Designing a minibinder against an isochorismatase family protein

The target was an isochorismatase family protein from Pseudomonadota.

Target sequence: MSAVPSPKRALLVIDMQVGLFHGPDRPHDGERVLANINRLIRRAHEAGAPVFAVRHTGPAGSPIAPDAPLAALLPELAIDTAHDIVFDKTRSSC

Starting minibinder: GEALSPRRVRELIRRAPLVEIASPRLPAAIASPDAVVRREELSPDGRRFALELESVEGPFEVVFERDDEGEVRVRIRRR

Modelled complex:
Amino acid sequence: MSAVPSPKRALLVIDMQVGLFHGPDRPHDGERVLANINRLIRRAHEAGAPVFAVRHTGPAGSPIAPDAPLAALLPELAIDTAHDIVFDKTRSSC
Amino acid sequence: GEALSPRRVRELIRRAPLVEIASPRLPAAIASPDAVVRREELSPDGRRFALELESVEGPFEVVFERDDEGEVRVRIRRR
Repeated sequence: MSAVPSPKRALLVIDMQVGLFHGPDRPHDGERVLANINRLIRRAHEAGAPVFAVRHTGPAGSPIAPDAPLAALLPELAIDTAHDIVFDKTRSSC
Repeated sequence: GEALSPRRVRELIRRAPLVEIASPRLPAAIASPDAVVRREELSPDGRRFALELESVEGPFEVVFERDDEGEVRVRIRRR
């Protein structure tokens, strides 16, 4: 009898960016949060499940404009840029 | 950008019928139960894909939508 595979879980990783992680809204226990999120990302990769990273971005010229250094995903985040998908969320709507 | 559309997002999520949300401002969600997809909707023109999720932290809506400039954006909203 074969083991029944667990259902895959899509993972949405939200706001793990330089300016949000180290700024005034930084998480209380940032090292643990990062380690936990990276564990989830690696688990999703091992399961072949999709991983999405969502960035909070601001308007052009703002500190978290899409091209601003503070908008970048944390370098320690285990996102695989070749396979994982990055989207921006915006405050302005069309 | 253009290689990834809301229709393509739907295809990827259908391979994973459960959704997990992780955020530095919601650490409990990282260590806690999965959101269950309650409903999904792809608009007829393929420009909008919406998920209604039920989680222990309450209902969420996640919308992938192509804006007027052709970029796919994400909106996340508690209900």

All structures and binding outcomes here are computed predictions, with no affinity measurements behind them.

The first mutant changed Leu18 to Val, in the binder's first strand, and was predicted to bind about as well as the start. The starting design had no reliable placement on the target, and the valine only grazed target Ala10. The edit was not kept.

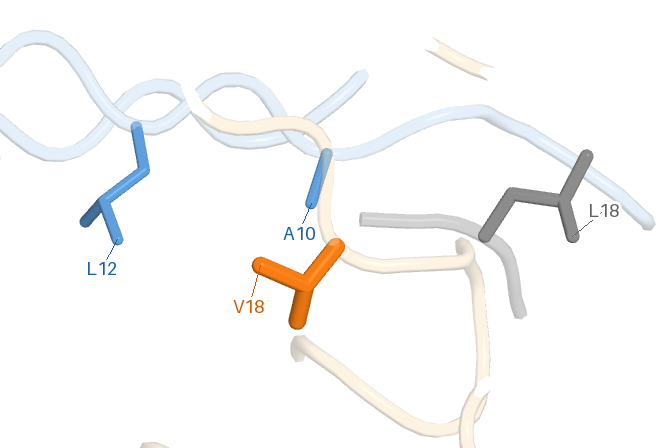
Leu18 to Val near target Ala10 and Leu12, with the old binder overlaid on the new pose, the old side chain gray, the new one orange and target residues blue. Dashes in these pictures mark polar contacts in a single prediction; only those that persist from model to model count as bonds in the text.

Ile76 to Ala, in the fifth strand, was predicted to weaken binding. Neither version docked convincingly, so no contact explained the loss of this larger hydrophobic side chain being costly. The isoleucine stayed.

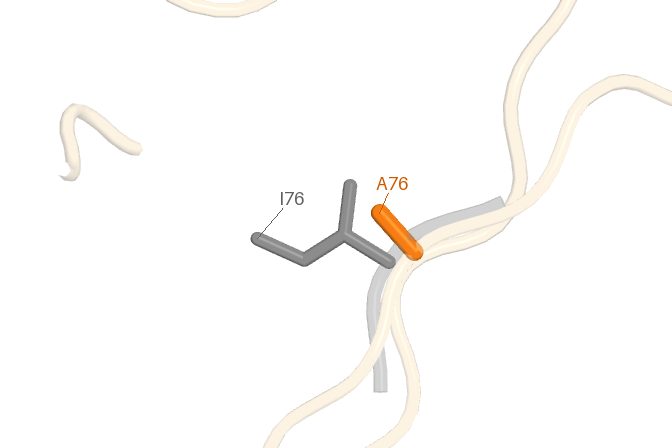
Ile76 to Ala, with the old binder overlaid on the new pose and no target residue close enough to show.

Ile21 to Leu left predicted binding essentially unchanged. This first-strand leucine lay against target Leu12, a reasonable hydrophobic pairing, but it brought no advantage and was set aside.

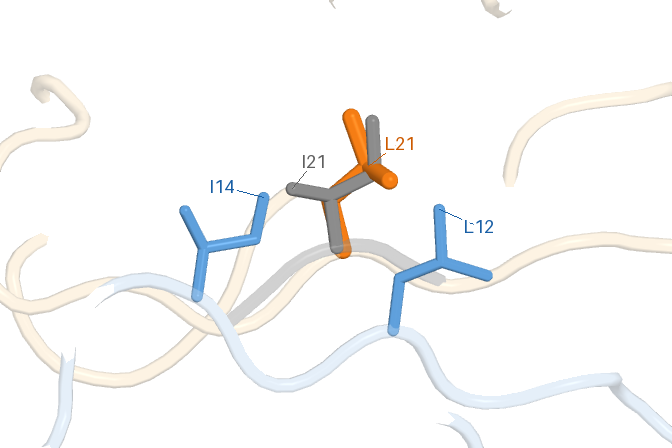
Ile21 to Leu beside target Leu12 and Ile14.

Arg75 to Thr, in the fifth strand, also made little difference in silico. The small, neutral threonine only brushed target Ser93, and the start remained the best design so far.

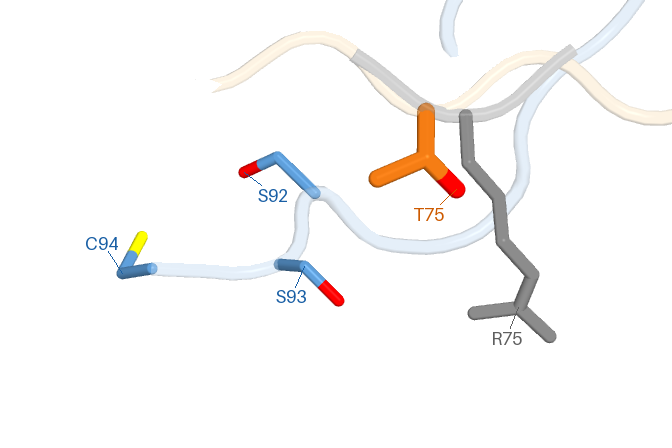
Arg75 to Thr near target Ser92, Ser93 and Cys94.

Leu4 to Ile, in a loop near the binder's N-terminus, was predicted to improve binding. Where the start had lacked a dependable pose, the isoleucine now rested on target Ile85. Its branched shape may have suited that hydrophobic strand residue, although one contact hardly accounts for a whole binder settling into place. This mutant became the best design so far.

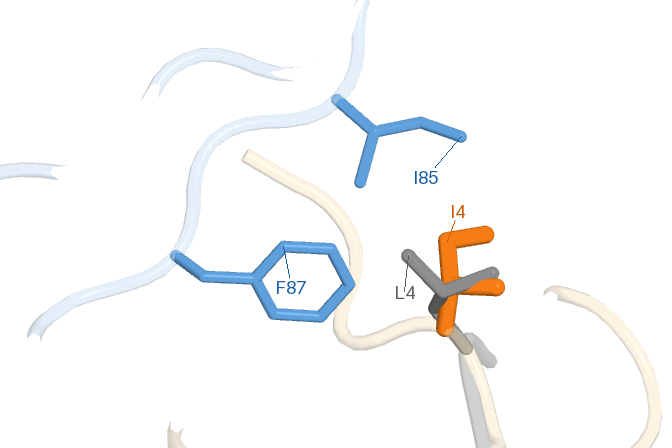
Leu4 to Ile beside target Ile85 and Phe87.

Arg73 to Asp was predicted to bind far worse. From the fifth strand, the arginine had formed a salt bridge with target Asp88 and lain along target Lys89 and Thr90. With aspartate, the binder no longer had a credible pose. The charge reversal probably turned attraction to Asp88 into repulsion, so the arginine was retained.

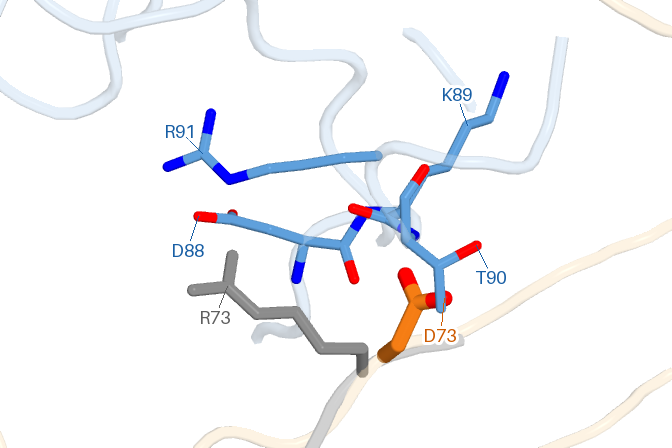
Arg73 to Asp, overlaid on the earlier design's pose, with target Asp88, Lys89, Thr90 and Arg91.

Ile30 to Val had no clear effect on predicted binding. This loop isoleucine had only skimmed target Asn36, Ile37 and Leu40, and the shorter valine made no lasting contact. Elsewhere, binder Ala16 met target Arg9, and binder Arg73 packed against target Asp88. There seemed to be little to lose at position 30, and the edit was not adopted.

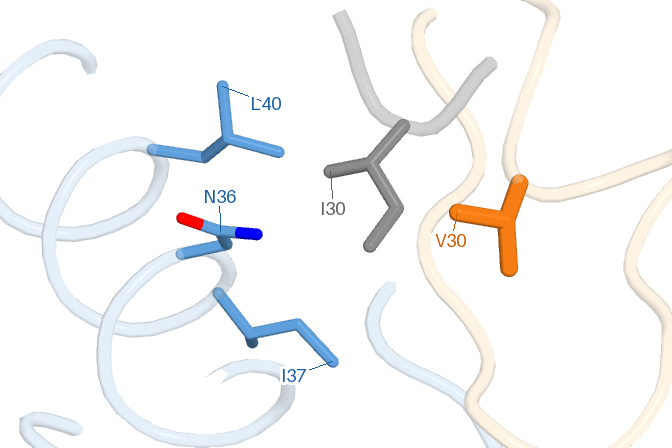
Ile30 to Val near target Asn36, Ile37 and Leu40.

Glu20 to Arg, in the first strand, was predicted to strengthen binding. Both residues made backbone hydrogen bonds with target Ala10 and Leu12, as paired strands do, and both leaned on target Leu11 and Leu40. Yet the edit gave up a salt bridge with target Arg43 and put a positive charge near target Arg9, so local charges did not explain the gain. A new contact between binder Pro24 and target Phe21 may have contributed. This mutant, carrying Ile4 and Arg20, became the best design so far.

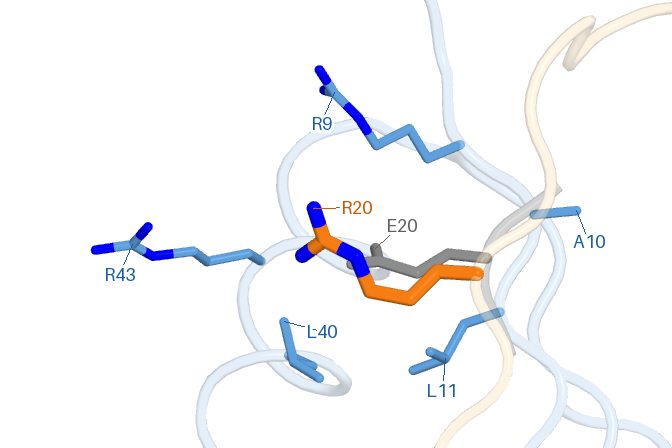
Glu20 to Arg among target Arg9, Ala10, Leu11, Leu40 and Arg43.

Arg20 to Tyr was predicted to impair binding severely. The edit removed the like charge beside target Arg9, but the binder lost its well-defined pose, including the arginine's backbone bonds to target Ala10 and Leu12. Perhaps a rigid ring could not fit where the flexible arginine and glutamate had. The edit was dropped.

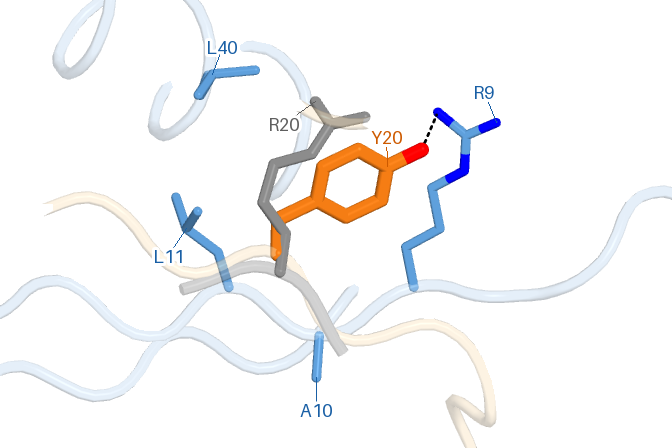
Arg20 to Tyr with target Arg9, Ala10, Leu11 and Leu40.

Arg73 to Tyr underperformed in silico. The tyrosine still covered target Asp88, Lys89 and Thr90, but it could not form the salt bridge with Asp88 and no longer reached target Arg91. Neither relief from that neighbouring positive charge nor a new contact between binder Ser23 and target Ile14 compensated. Together with the aspartate mutant, this suggested an order at position 73: positive first, then neutral, then negative. Arg73 stayed.

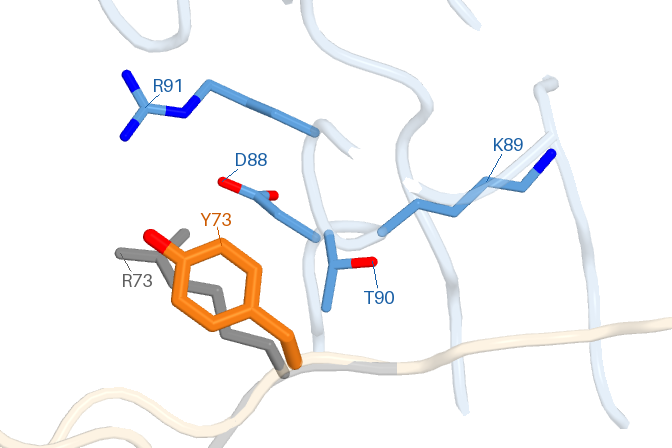
Arg73 to Tyr against target Asp88, Lys89, Thr90 and Arg91.

Glu69 to Met was predicted to bind much like the best design so far. The loop glutamate had formed a salt bridge with target Arg91, whereas methionine found no steady partner. Meanwhile, binder Leu18 picked up target Pro7. Either the salt bridge was worth little, as is common for solvent-exposed pairs, or the two changes offset each other. The glutamate remained.

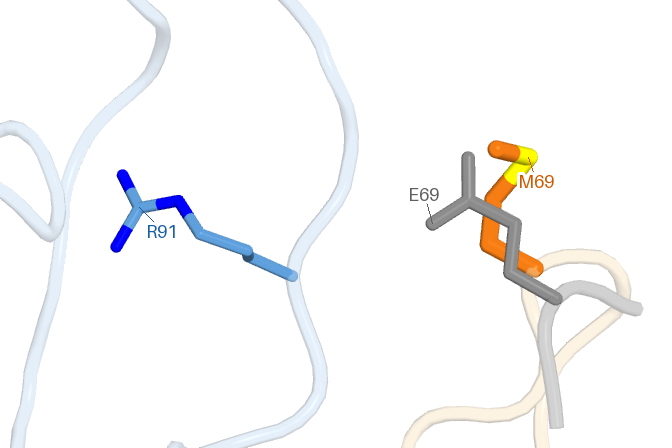
Glu69 to Met near target Arg91.

Arg15 to Pro, in the loop leading into the first strand, outperformed the best design so far in silico. Both residues made only glancing contact with target Lys8, and the differences lay nearby. Binder Pro17 and Leu18 gained packing against target Pro7, while binder Leu12 lost its contact with target Pro50. Proline restricts the backbone, so it may have held this loop in a shape that presented the strand well. The edit was carried forward with Ile4 and Arg20.

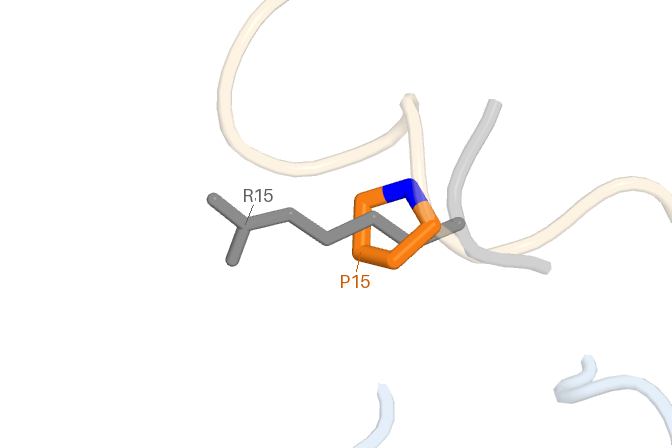
Arg15 to Pro, with no target residue close enough to show.

Ala28 to Ser, another loop edit, was predicted to bind better. Neither residue had a persistent contact with the target. Farther away, the backbone of binder Val74 gained a hydrogen bond to target Thr90, and binder Ala16 let go of target Arg9. Any benefit was presumably indirect, and the contacts did not reveal how it arose. Ser28 joined the best design so far.

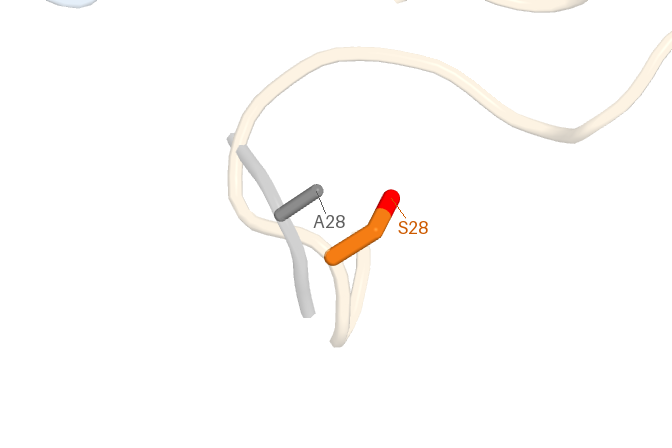
Ala28 to Ser, with no target residue near enough to be drawn.

Arg20 to Val was predicted to weaken binding. Valine kept the backbone bonds to target Ala10 and Leu12, and it replaced the like-charge encounter with packing on target Arg9 and Leu11. The rest of the strand fared less well: binder Leu18 lost its backbone bond to target Lys8, and binder Ile21 left target Ile14. Binder Ala16 also shifted from target Pro50 to Arg9. Although valine generally suits strands, the glutamate, tyrosine and valine results together suggested that this site preferred a long, flexible, positive side chain. Arg20 was kept.

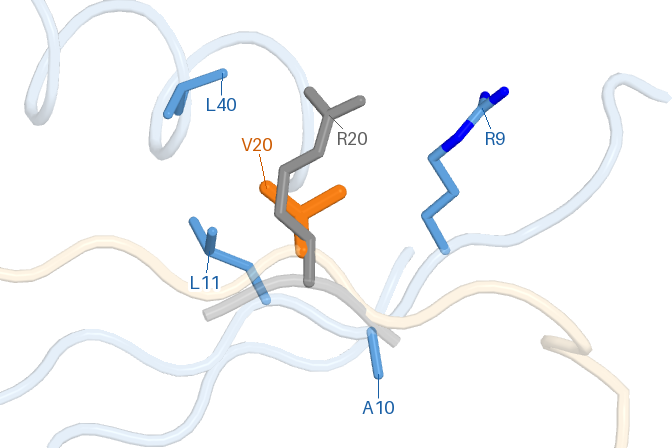
Arg20 to Val beside target Arg9, Ala10, Leu11 and Leu40.

Ala22 to Phe, in the same strand, underperformed in silico. Alanine had made backbone hydrogen bonds with target Leu12 and Ile14 while touching target Ile37. Phenylalanine kept these and also reached Val33 and Asn36 on the target's helix, and binder Arg20 and Ile21 gained contacts with target Leu40 and Leu12, respectively. However, binder Leu18 lost both target Pro7 and its backbone bond to target Lys8, and binder Ala16 again traded target Pro50 for Arg9. The bulky ring may have nudged the strand enough to loosen its other end. The alanine stayed.

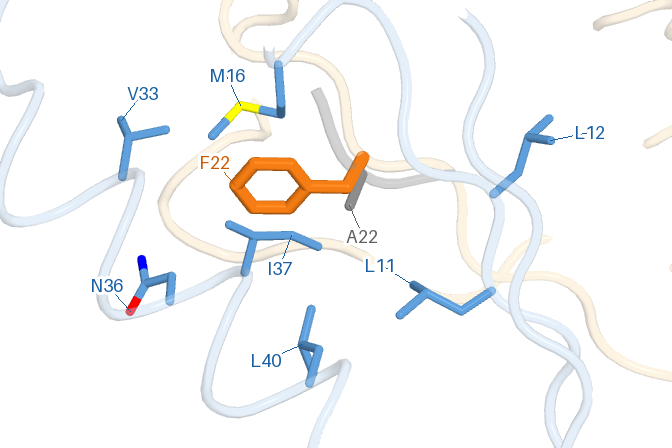
Ala22 to Phe near target Leu12, Val33, Asn36 and Ile37.

Leu18 to Val, now made on the best design so far, was predicted to impair binding. Leucine had packed against target Pro7 and Arg9, with backbone bonds to target Lys8 and Ala10. The shorter valine held only Arg9 and Ala10, and a new contact between binder Ile21 and target Leu12 did not make up for it. The same edit had been neutral in the start, probably because that design had no settled interface to disturb. Leu18 was retained.

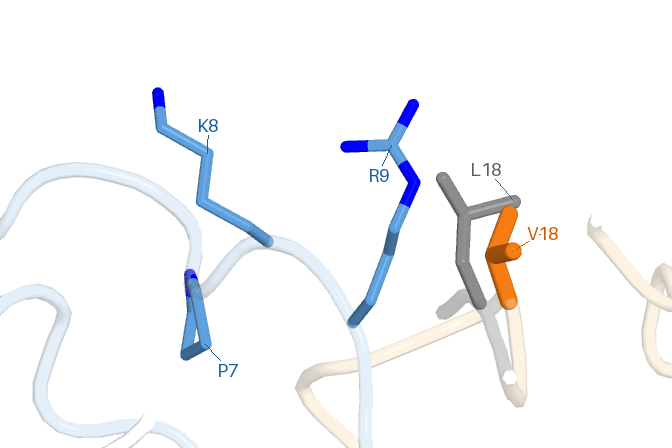
Leu18 to Val beside target Pro7, Lys8 and Arg9.

The best design overall therefore carried Leu4 to Ile, Arg15 to Pro, Glu20 to Arg and Ala28 to Ser. It had a confidently modelled interface and was predicted to bind far better than the start.

Final minibinder: GEAISPRRVRELIRPAPLVRIASPRLPSAIASPDAVVRREELSPDGRRFALELESVEGPFEVVFERDDEGEVRVRIRRR

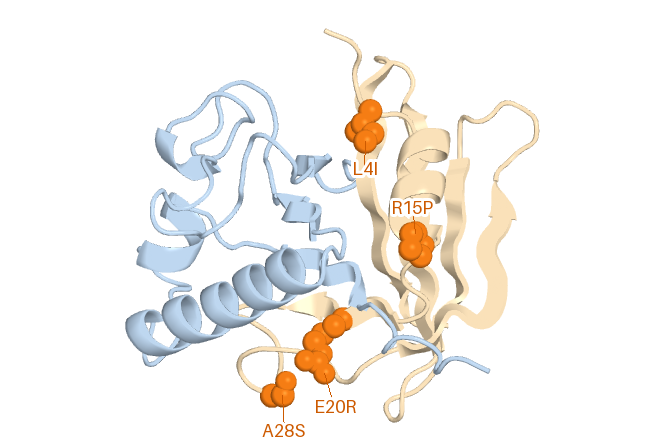
The whole final complex, with the target pale blue, the binder pale orange and the side chains that differ from the start as orange spheres.

For this target, the predictions favored a binder that paired backbones at two places. Binder positions 18, 20 and 22 bonded along target Lys8 to Ile14, and binder Val74 bonded to target Asp88 and Thr90. Hydrophobic side chains surrounded these pairings, with binder Ile4 on target Ile85 and binder Ile21 and Ile76 on target Ile14. Binder Val9, Leu12 and Ile13 covered target Phe52, while binder Phe64, Val72 and Val74 met target Phe87. Most of these positions were not varied, so their importance was inferred from the model alone.

Among the side chains tried, the predictions favored isoleucine at 4, leucine at 18 to reach target Pro7, flexible arginine at 20, small alanine at 22 and arginine at 73 to pair with target Asp88. Proline at 15 and serine at 28 appeared to help indirectly, while positions 30 and 69 tolerated the edits made there. The predictions argued against aromatic rings at 20 or 22, valine at 18 or 20, trimming Ile76 and losing the positive charge at 73, above all by reversing it.